# Mutational analysis of a nanobody designed against 4-oxalocrotonate tautomerase

The target was 4-oxalocrotonate tautomerase from *Symbiobacterium*.

Target sequence: MHRERSDRPMPFVTVDHFAGVDPQVRRLLQQRVAQVVVETLGAPPENVRVFTRAFSPEDAYRGDGDAAAALPMIRVELMSGRPLELKRRLMVALARTVAETLEVDVAQIRTVMYENEPYHFCFGETPR

Starting nanobody, numbered sequentially along the chain: QVQLQESGGGLVQAGGSLRLSCAASGTDLSRYSLGWYRQAPGKERELVAGIIKSLPPVYADSVKSRFTISRDNAKNTVYLQMNSLKPEDTAVYYCAALRALASLGNYWGQGTQVTVSS

In silico complex, binder last:
Amino acid sequence: MHRERSDRPMPFVTVDHFAGVDPQVRRLLQQRVAQVVVETLGAPPENVRVFTRAFSPEDAYRGDGDAAAALPMIRVELMSGRPLELKRRLMVALARTVAETLEVDVAQIRTVMYENEPYHFCFGETPR
Amino acid sequence: QVQLQESGGGLVQAGGSLRLSCAASGTDLSRYSLGWYRQAPGKERELVAGIIKSLPPVYADSVKSRFTISRDNAKNTVYLQMNSLKPEDTAVYYCAALRALASLGNYWGQGTQVTVSS
């Protein structure tokens, strides 16, 4: 298994979901998402950060009025340069993980990837 | 109603092994995400190992490669195989059956003590 170098920043994953998720399930989700990232990318676990954000039903909307379908959303921040096949595998695995854990239809999930150059990062006080 | 009963805890010397079992009644465990949690005195309850539906198991870093979670759907039971035990693993171990929405309710066992002596 190819392991990514520890001096490479990212990845970060944010999962936006509706409120009411059991706290233990939220923690399981965070841990499982981190594991998917590590296994798929070979990233050092210490470089992976996972965030979950809970929205009241009144705080999300889909443009056709189907507000319940506005979430979950997955946002992945990752350094550029990885092969497209790998990025697609990651996005699919993340969507599957979130759908299974939150018990929602995977077709409802939208995943967006944001890529950055290394010089867009700063580790504490150390620019990369 | 739904009940979870842990068994298999006890006193064991460091380096030894134990197998915890959690038998469920009143529901089909295959419909739940399952977890083993532990709580040492003065500490918060932490996830040790979990099975989320059809996904591969998740483990706390402190137990990775030493512990294995598994389920036997025919026996409606979830297991935690604990190898190479350390004094730091001493805790009350709980099994849990979880649903995503808090309003659907969770089920927890009453816990089984694991004590690892030097």
């Amino acid at each position: 298994m190819h392991r990514e170098r520890s001096d490479r920043p990212m990845p970060f994953v944010t999962v936006d979901h509706f409120a009411g998720v059991d706290p233990q399930v939220r923690r399981l989700l965070q841990q499982r998402v981190a594991q998917v990232v590590v296994e798929t990318l070979g990233a050092p676990p210490e470089n992976v950060r996972v965030f979950t954000r809970a929205f009241s039903p009144e705080d999300a909307y889909r443009g056709d009025g189907d507000a319940a379908a506005a979430l979950p959303m997955i946002r992945v921040e990752l350094m550029s340069g990885r092969p497209l096949e790998l990025k697609r595998r990651l996005m699919v695995a993340l969507a599957r993980t979130v759908a299974e854990t939150l018990e929602v239809d995977v077709a409802q999930i939208r995943t967006v990837m944001y890529e950055n150059e290394p010089y867009h990062f700063c580790f504490g006080e150390t620019p990369r | 109603q739904v009940q979870l009963q842990e068994s298999g805890g006890g006193l064991v010397q460091a380096g030894g092994s134990l197998r915890l079992s959690c038998a469920a009644s009143g529901t089909d465990l295959s419909r739940y995400s399952l977890g083993w949690y532990r709580q040492a005195p003065g500490k918060e309850r932490e996830l040790v190992a979990g099975i989320i539906k059809s996904l591969p198991p998740v483990y706390a870093d402190s137990v990775k490669s030493r512990f294995t979670i598994s389920r036997d759907n025919a026996k409606n039971t979830v297991y935690l195989q604990m190898n190479s035990l350390k004094p730091e693993d001493t805790a009350v171990y709980y099994c849990a059956a979880l649903r995503a929405l808090a309003s659907l309710g969770n089920y927890w066992g009453q816990g089984t003590q694991v004590t690892v002596s030097s």

All structures and effects described here came from computational prediction, and binding was never measured.

## Round 1: p.Leu55Val

The first mutation, p.Leu55Val, was predicted to worsen binding relative to the starting design, which served as the initial template. Leu55, in the binder's CDR2, had packed against Thr97 and Glu100 on a target helix, whereas the variant could not be placed with confidence. Valine is shorter and branches closer to the backbone, so it may have fitted this surface less well. The template was retained.

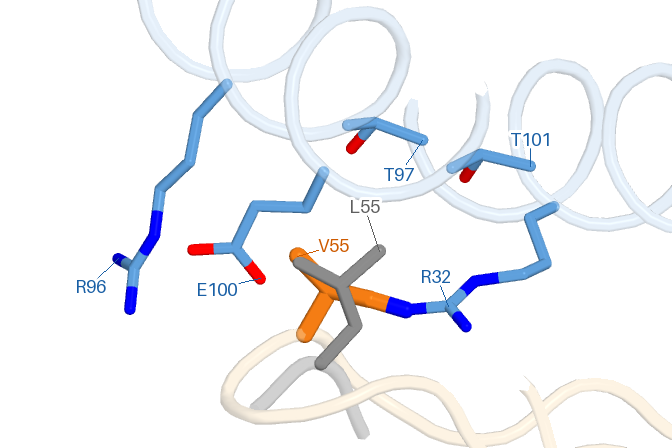
Binder mutation p.Leu55Val (old side chain gray, new orange) with target Arg32, Arg96, Thr97, Glu100 and Thr101 (blue). These views use one predicted model apiece and draw its polar contacts as dashes; the text follows the consensus of the predictions, so the two can differ.

## Round 2: p.Val58Pro

Following p.Val58Pro, the binder was expected to hold the target far less tightly. Val58 of CDR2 had rested against the target's helical Gln31, and no reliable complex emerged with proline. A third consecutive proline, after binder Pro56 and Pro57, would restrict the backbone and remove an amide hydrogen, plausibly distorting this stretch. Valine stayed in the template.

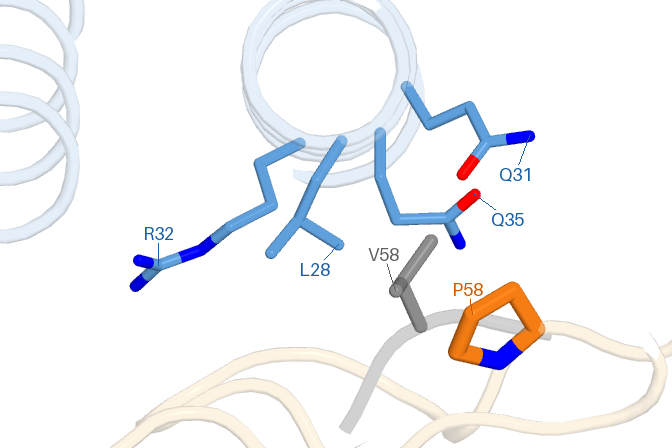
Binder mutation p.Val58Pro beside target Leu28, Gln31, Arg32 and Gln35.

## Round 3: p.Ala100Phe

The main predicted effect of p.Ala100Phe was a much weaker interaction. Ala100, in CDR3, had formed backbone hydrogen bonds with target Asp22 and Glu103 while packing against Leu102 and Glu103. The variant's position on the target was uncertain. A residue whose backbone approaches so closely probably has little room for an aromatic ring, and the mutation was discarded.

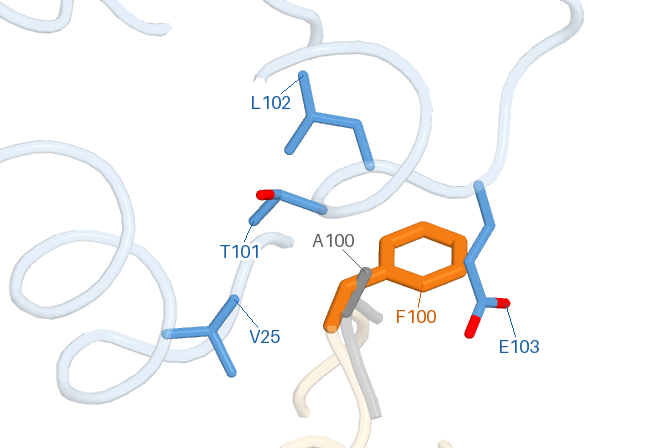
Binder mutation p.Ala100Phe with target Val25, Thr101, Leu102 and Glu103.

## Round 4: p.Asn106His

The p.Asn106His mutant was classified as strongly affinity-reducing in the prediction. Asn106 of CDR3 had hydrogen-bonded to Asp22 in a target loop, but histidine gave no dependable binding mode. Although histidine can also donate a hydrogen bond, its larger, rigid ring may have been difficult to accommodate here. The template was unchanged.

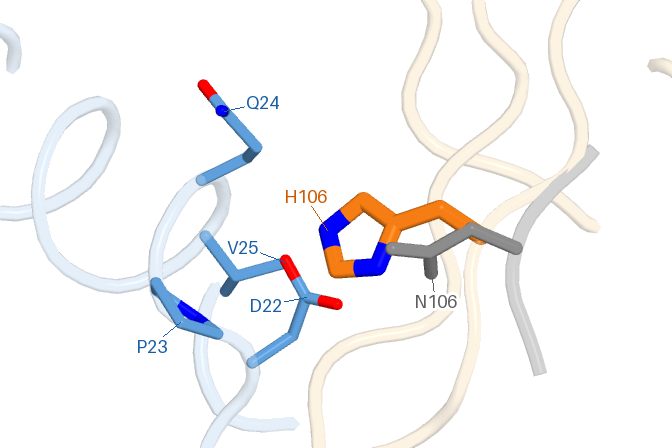
Binder mutation p.Asn106His, laid onto the template's pose, with target Asp22, Pro23, Gln24 and Val25.

## Round 5: p.Val58Gln

The p.Val58Gln variant showed improved predicted binding and became the template. Where valine had packed on target Gln31, glutamine lay against Arg32. Its longer, flexible, polar side chain may have suited this polar part of the helix, without the backbone restriction of proline. However, the binder also lost the packing of framework Tyr37 on Gln24 and of Pro56 on Arg32, along with the backbone hydrogen bond from Pro57 to Gln35. The contacts therefore explained the gain only in part.

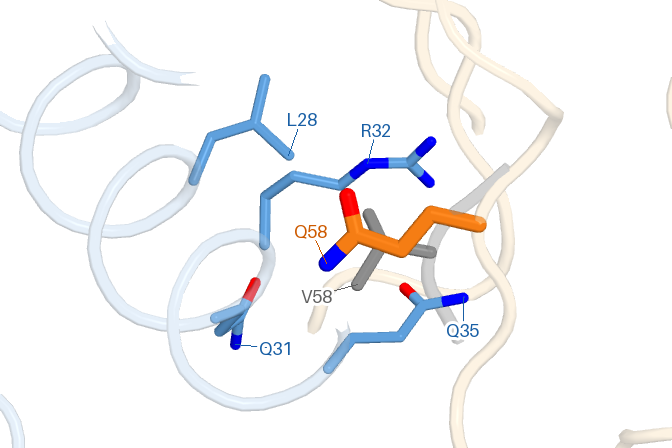
Binder mutation p.Val58Gln with target Leu28, Gln31, Arg32 and Gln35.

## Round 6: p.Ala102Ser

The next mutation, p.Ala102Ser, worsened computed binding considerably and was not kept. Ala102 of CDR3 had packed on target Asp22 and formed a backbone-to-backbone hydrogen bond with Gly20. With serine, the complex could not be modelled confidently. The added hydroxyl may have crowded this close approach or been shielded from water without finding a partner.

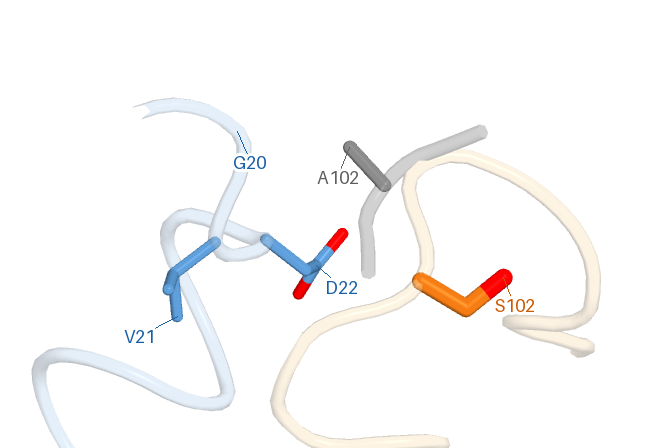
Binder mutation p.Ala102Ser, overlaid on the template's pose, with target Gly20, Val21 and Asp22.

## Round 7: p.Asn106Asp

After p.Asn106Asp, the binder was predicted to bind far less tightly. The hydrogen bond from Asn106 to target Asp22 gave way to an ill-defined complex. Aspartate is almost the same size as asparagine, so charge was the likelier cause: it replaced a hydrogen-bond donor with a carboxylate facing another carboxylate. The template kept asparagine.

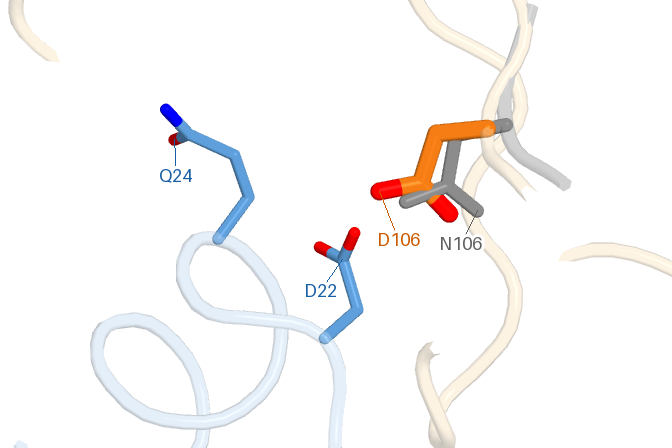
Binder mutation p.Asn106Asp, laid onto the template's pose, with target Asp22 and Gln24.

## Round 8: p.Lys53Glu

The key point about p.Lys53Glu was that it greatly weakened the modelled interaction. Lys53 of CDR2 had lain against target Glu100 and Glu103, and the variant found no convincing placement. Reversing the charge beside two acidic residues probably turned attraction into repulsion. Lysine was retained.

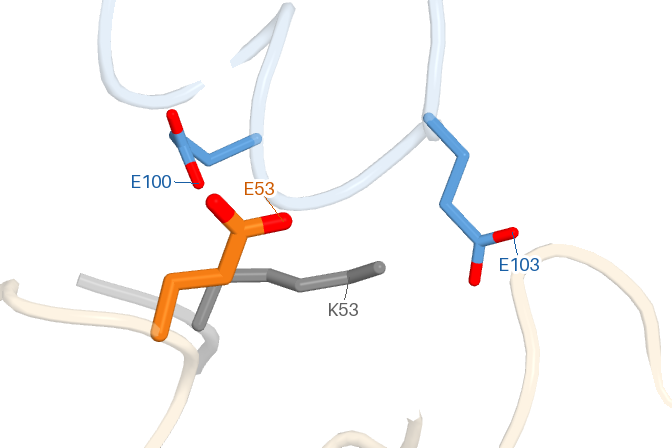
Binder mutation p.Lys53Glu, superimposed on the template's pose, with target Glu100 and Glu103.

## Round 9: p.Ser33Thr

The prediction classed p.Ser33Thr as affinity-enhancing, and it joined Gln58 in the template. Ser33 of CDR1 had made no consistent contact with the target, while threonine just grazed the helical Leu28. The extra methyl group may have offered a little nonpolar surface to that leucine or steadied the neighbouring binder loops. The new contact was marginal, however, and binder Gln58 stopped packing on Arg32, so the cause remained uncertain.

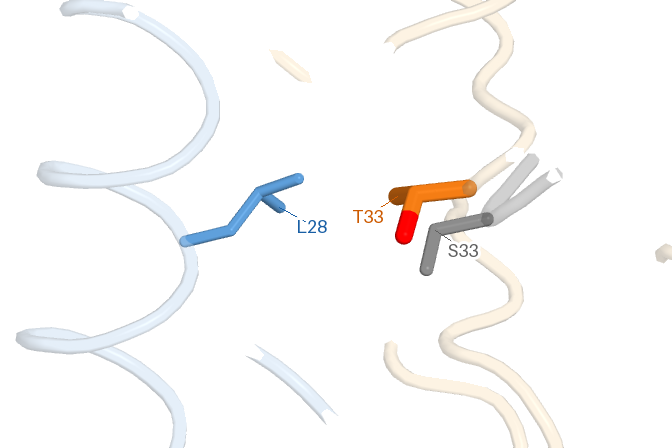
Binder mutation p.Ser33Thr beside target Leu28.

## Round 10: p.Ile52Thr

The p.Ile52Thr variant showed sharply reduced binding in the model and was set aside. In this template, Ile52 of CDR2 packed against target Glu100 and Thr101, whereas threonine yielded no trustworthy arrangement. Threonine preserves the branch next to the backbone but is smaller and more polar, suggesting that isoleucine's nonpolar bulk contributed to the fit.

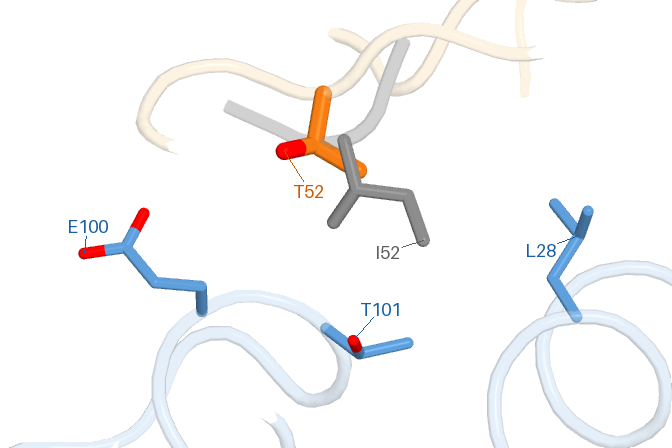
Binder mutation p.Ile52Thr, laid onto the template's pose, with target Leu28, Glu100 and Thr101.

## Round 11: p.Pro56Ala

The mutation p.Pro56Ala left predicted binding essentially as it was. Pro56 of CDR2 had only brushed target Arg32, and alanine formed a hydrogen bond to that residue through its backbone. Such a bond needs no particular side chain, and the proline ring appeared dispensable in this template. With no clear advantage to alanine, proline stayed.

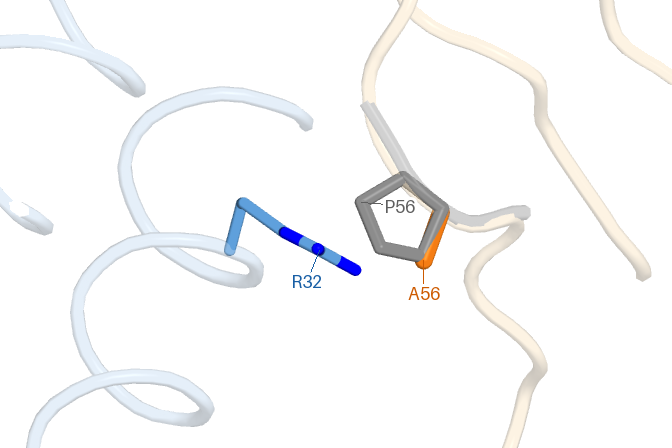
Binder mutation p.Pro56Ala beside target Arg32.

## Round 12: p.Asn106Ser

Following p.Asn106Ser, the binder was expected to bind more tightly, and this variant became the template. Serine made only faint contact with target Asp22, giving up the hydrogen bond that asparagine had formed. That bond was therefore not essential. Together with the histidine and aspartate results, this suggested a preference for a small, uncharged residue, perhaps because it let CDR3 settle more easily against the target loop.

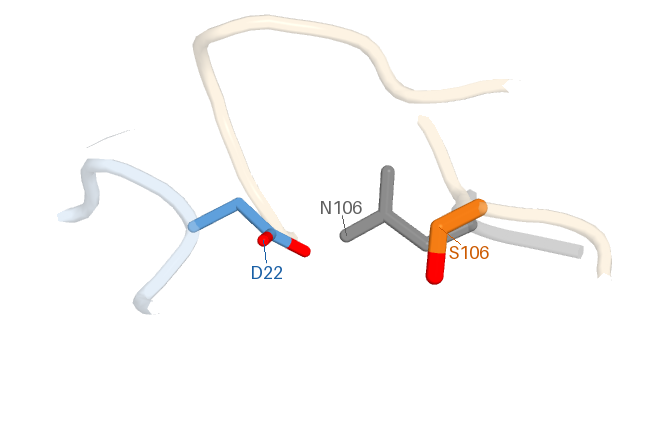
Binder mutation p.Asn106Ser beside target Asp22.

## Round 13: p.Thr33Ser

The predicted consequence of the reversion p.Thr33Ser was a weaker interaction. The light touch on target Leu28 disappeared, as did the salt bridge from binder Lys53 to Glu103 and the packing of Pro56 on Arg32, although Ser54 gained a backbone hydrogen bond to Glu100. These changes suggested that threonine helped partly by positioning CDR2. Having been favored in two backgrounds, it remained in the template.

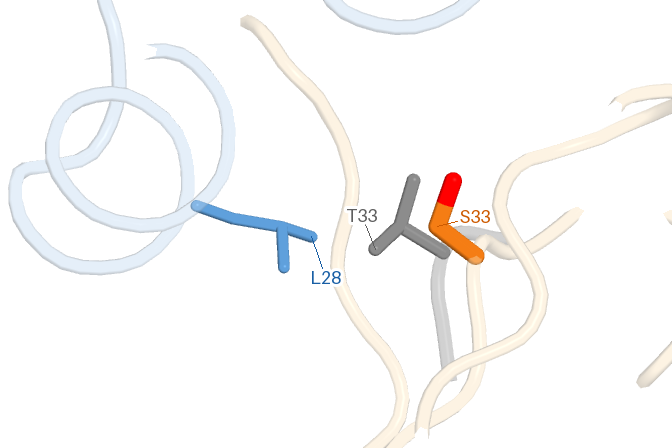
Binder mutation p.Thr33Ser beside target Leu28.

## Round 14: p.Ile52Leu

The p.Ile52Leu mutant was computed to be strongly affinity-reducing and was rejected. Ile52 had now spanned two target helices, packing on Leu28, Arg32, Glu100 and Thr101; leucine kept only Leu28 and Thr101. Binder Lys53 lost its packing on Glu100 and its salt bridge with Glu103, and Pro56 no longer packed on Arg32. New hydrogen bonds to Arg32 from Gln58 and the Pro56 backbone, and packing of Thr33 on Val25, did not compensate. Since leucine matches isoleucine in size, this position appeared to depend on shape as well as nonpolar bulk.

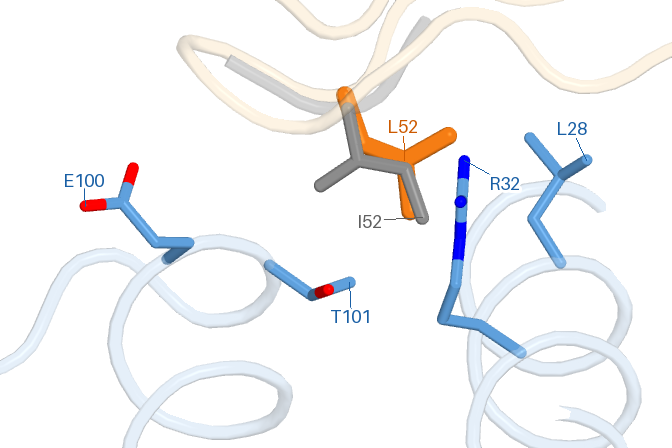
Binder mutation p.Ile52Leu with target Leu28, Arg32, Glu100 and Thr101.

## Round 15: p.Ser54Asn

The p.Ser54Asn variant showed roughly unchanged predicted binding. Ser54 of CDR2 had hydrogen-bonded to target Glu100. Asparagine preserved that bond, packed on Glu100 and added backbone hydrogen bonds to Arg96 and Glu100. The neighbouring Lys53 nevertheless lost its salt bridge with Glu103, which may have cancelled these gains. The template kept serine.

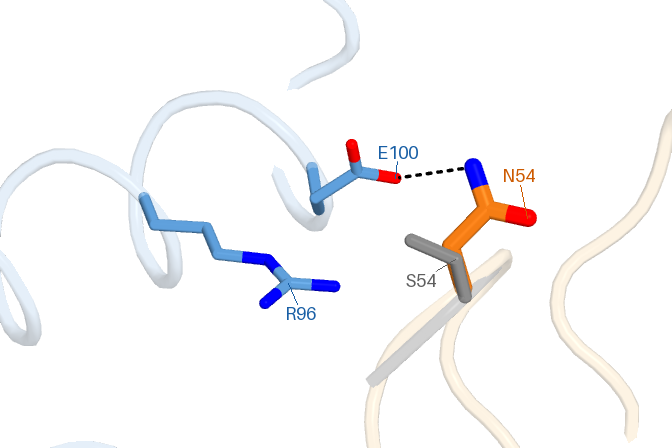
Binder mutation p.Ser54Asn with target Arg96 and Glu100.

## Round 16: p.Leu55Tyr

The mutation p.Leu55Tyr worsened modelled binding markedly and was not adopted. Leu55 had packed on target Arg96, Thr97 and Glu100. Tyrosine retained these contacts, reached Arg32 and formed hydrogen bonds with Thr97, including its backbone. Meanwhile, binder Lys53 lost both its packing and its salt bridge with Glu103, and Pro56 lost its packing on Arg32. The bulky ring may have gained its own contacts by displacing the rest of CDR2. With valine also disfavored, leucine seemed the best fit of the three.

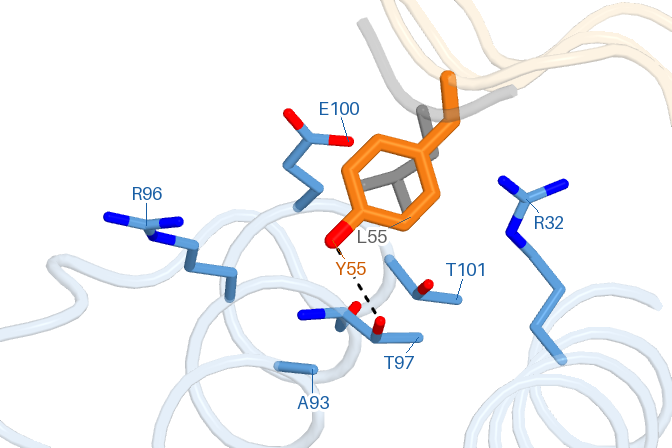
Binder mutation p.Leu55Tyr with target Arg32, Ala93, Arg96, Thr97, Glu100 and Thr101.

## The final design and the target's preferences

The best design was the template from round 12, carrying p.Ser33Thr + p.Val58Gln + p.Asn106Ser. Its predicted binding was far better than that of the starting nanobody, and its interface was modelled with moderate confidence.

Final sequence: QVQLQESGGGLVQAGGSLRLSCAASGTDLSRYTLGWYRQAPGKERELVAGIIKSLPPQYADSVKSRFTISRDNAKNTVYLQMNSLKPEDTAVYYCAALRALASLGSYWGQGTQVTVSS

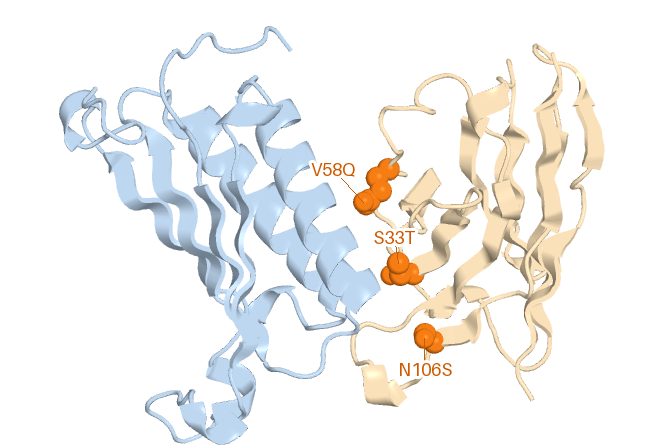
The final complex, with the target in pale blue, the binder in pale orange and the side chains that differ from the start as orange spheres.

CDR2 and CDR3 carried most of the interface. In CDR2, the predictions favored isoleucine at 52 to bridge the target helices, a positive Lys53 beside Glu100 and Glu103, and a medium-sized aliphatic Leu55 against Arg96, Thr97 and Glu100. Position 54 accepted either serine or asparagine as a hydrogen-bond partner for Glu100, and position 56 accepted proline or alanine.

In CDR3, the predictions favored alanine at 100 and 102, where the binder's backbone bonded to target Gly20, Asp22 and Glu103. Binder Arg99 formed a further salt bridge with Glu103, while Leu98 packed on Val25 and framework Leu47 and Trp108 packed on Leu28 and Gln24, respectively; none of these binder residues was varied. Around this core, threonine was preferred at 33, glutamine at 58 and a small, neutral serine at 106, although none made a firm contact in the final model.

The predictions disfavored negative charge at binder positions 53 and 106, aromatic rings at 55, 100 and 106, proline at 58, serine at 102, valine at 55, and threonine or leucine at 52. Overall, they favored side chains that respected the target's acidic residues and preserved the close fit of both loops over those that simply added contacts.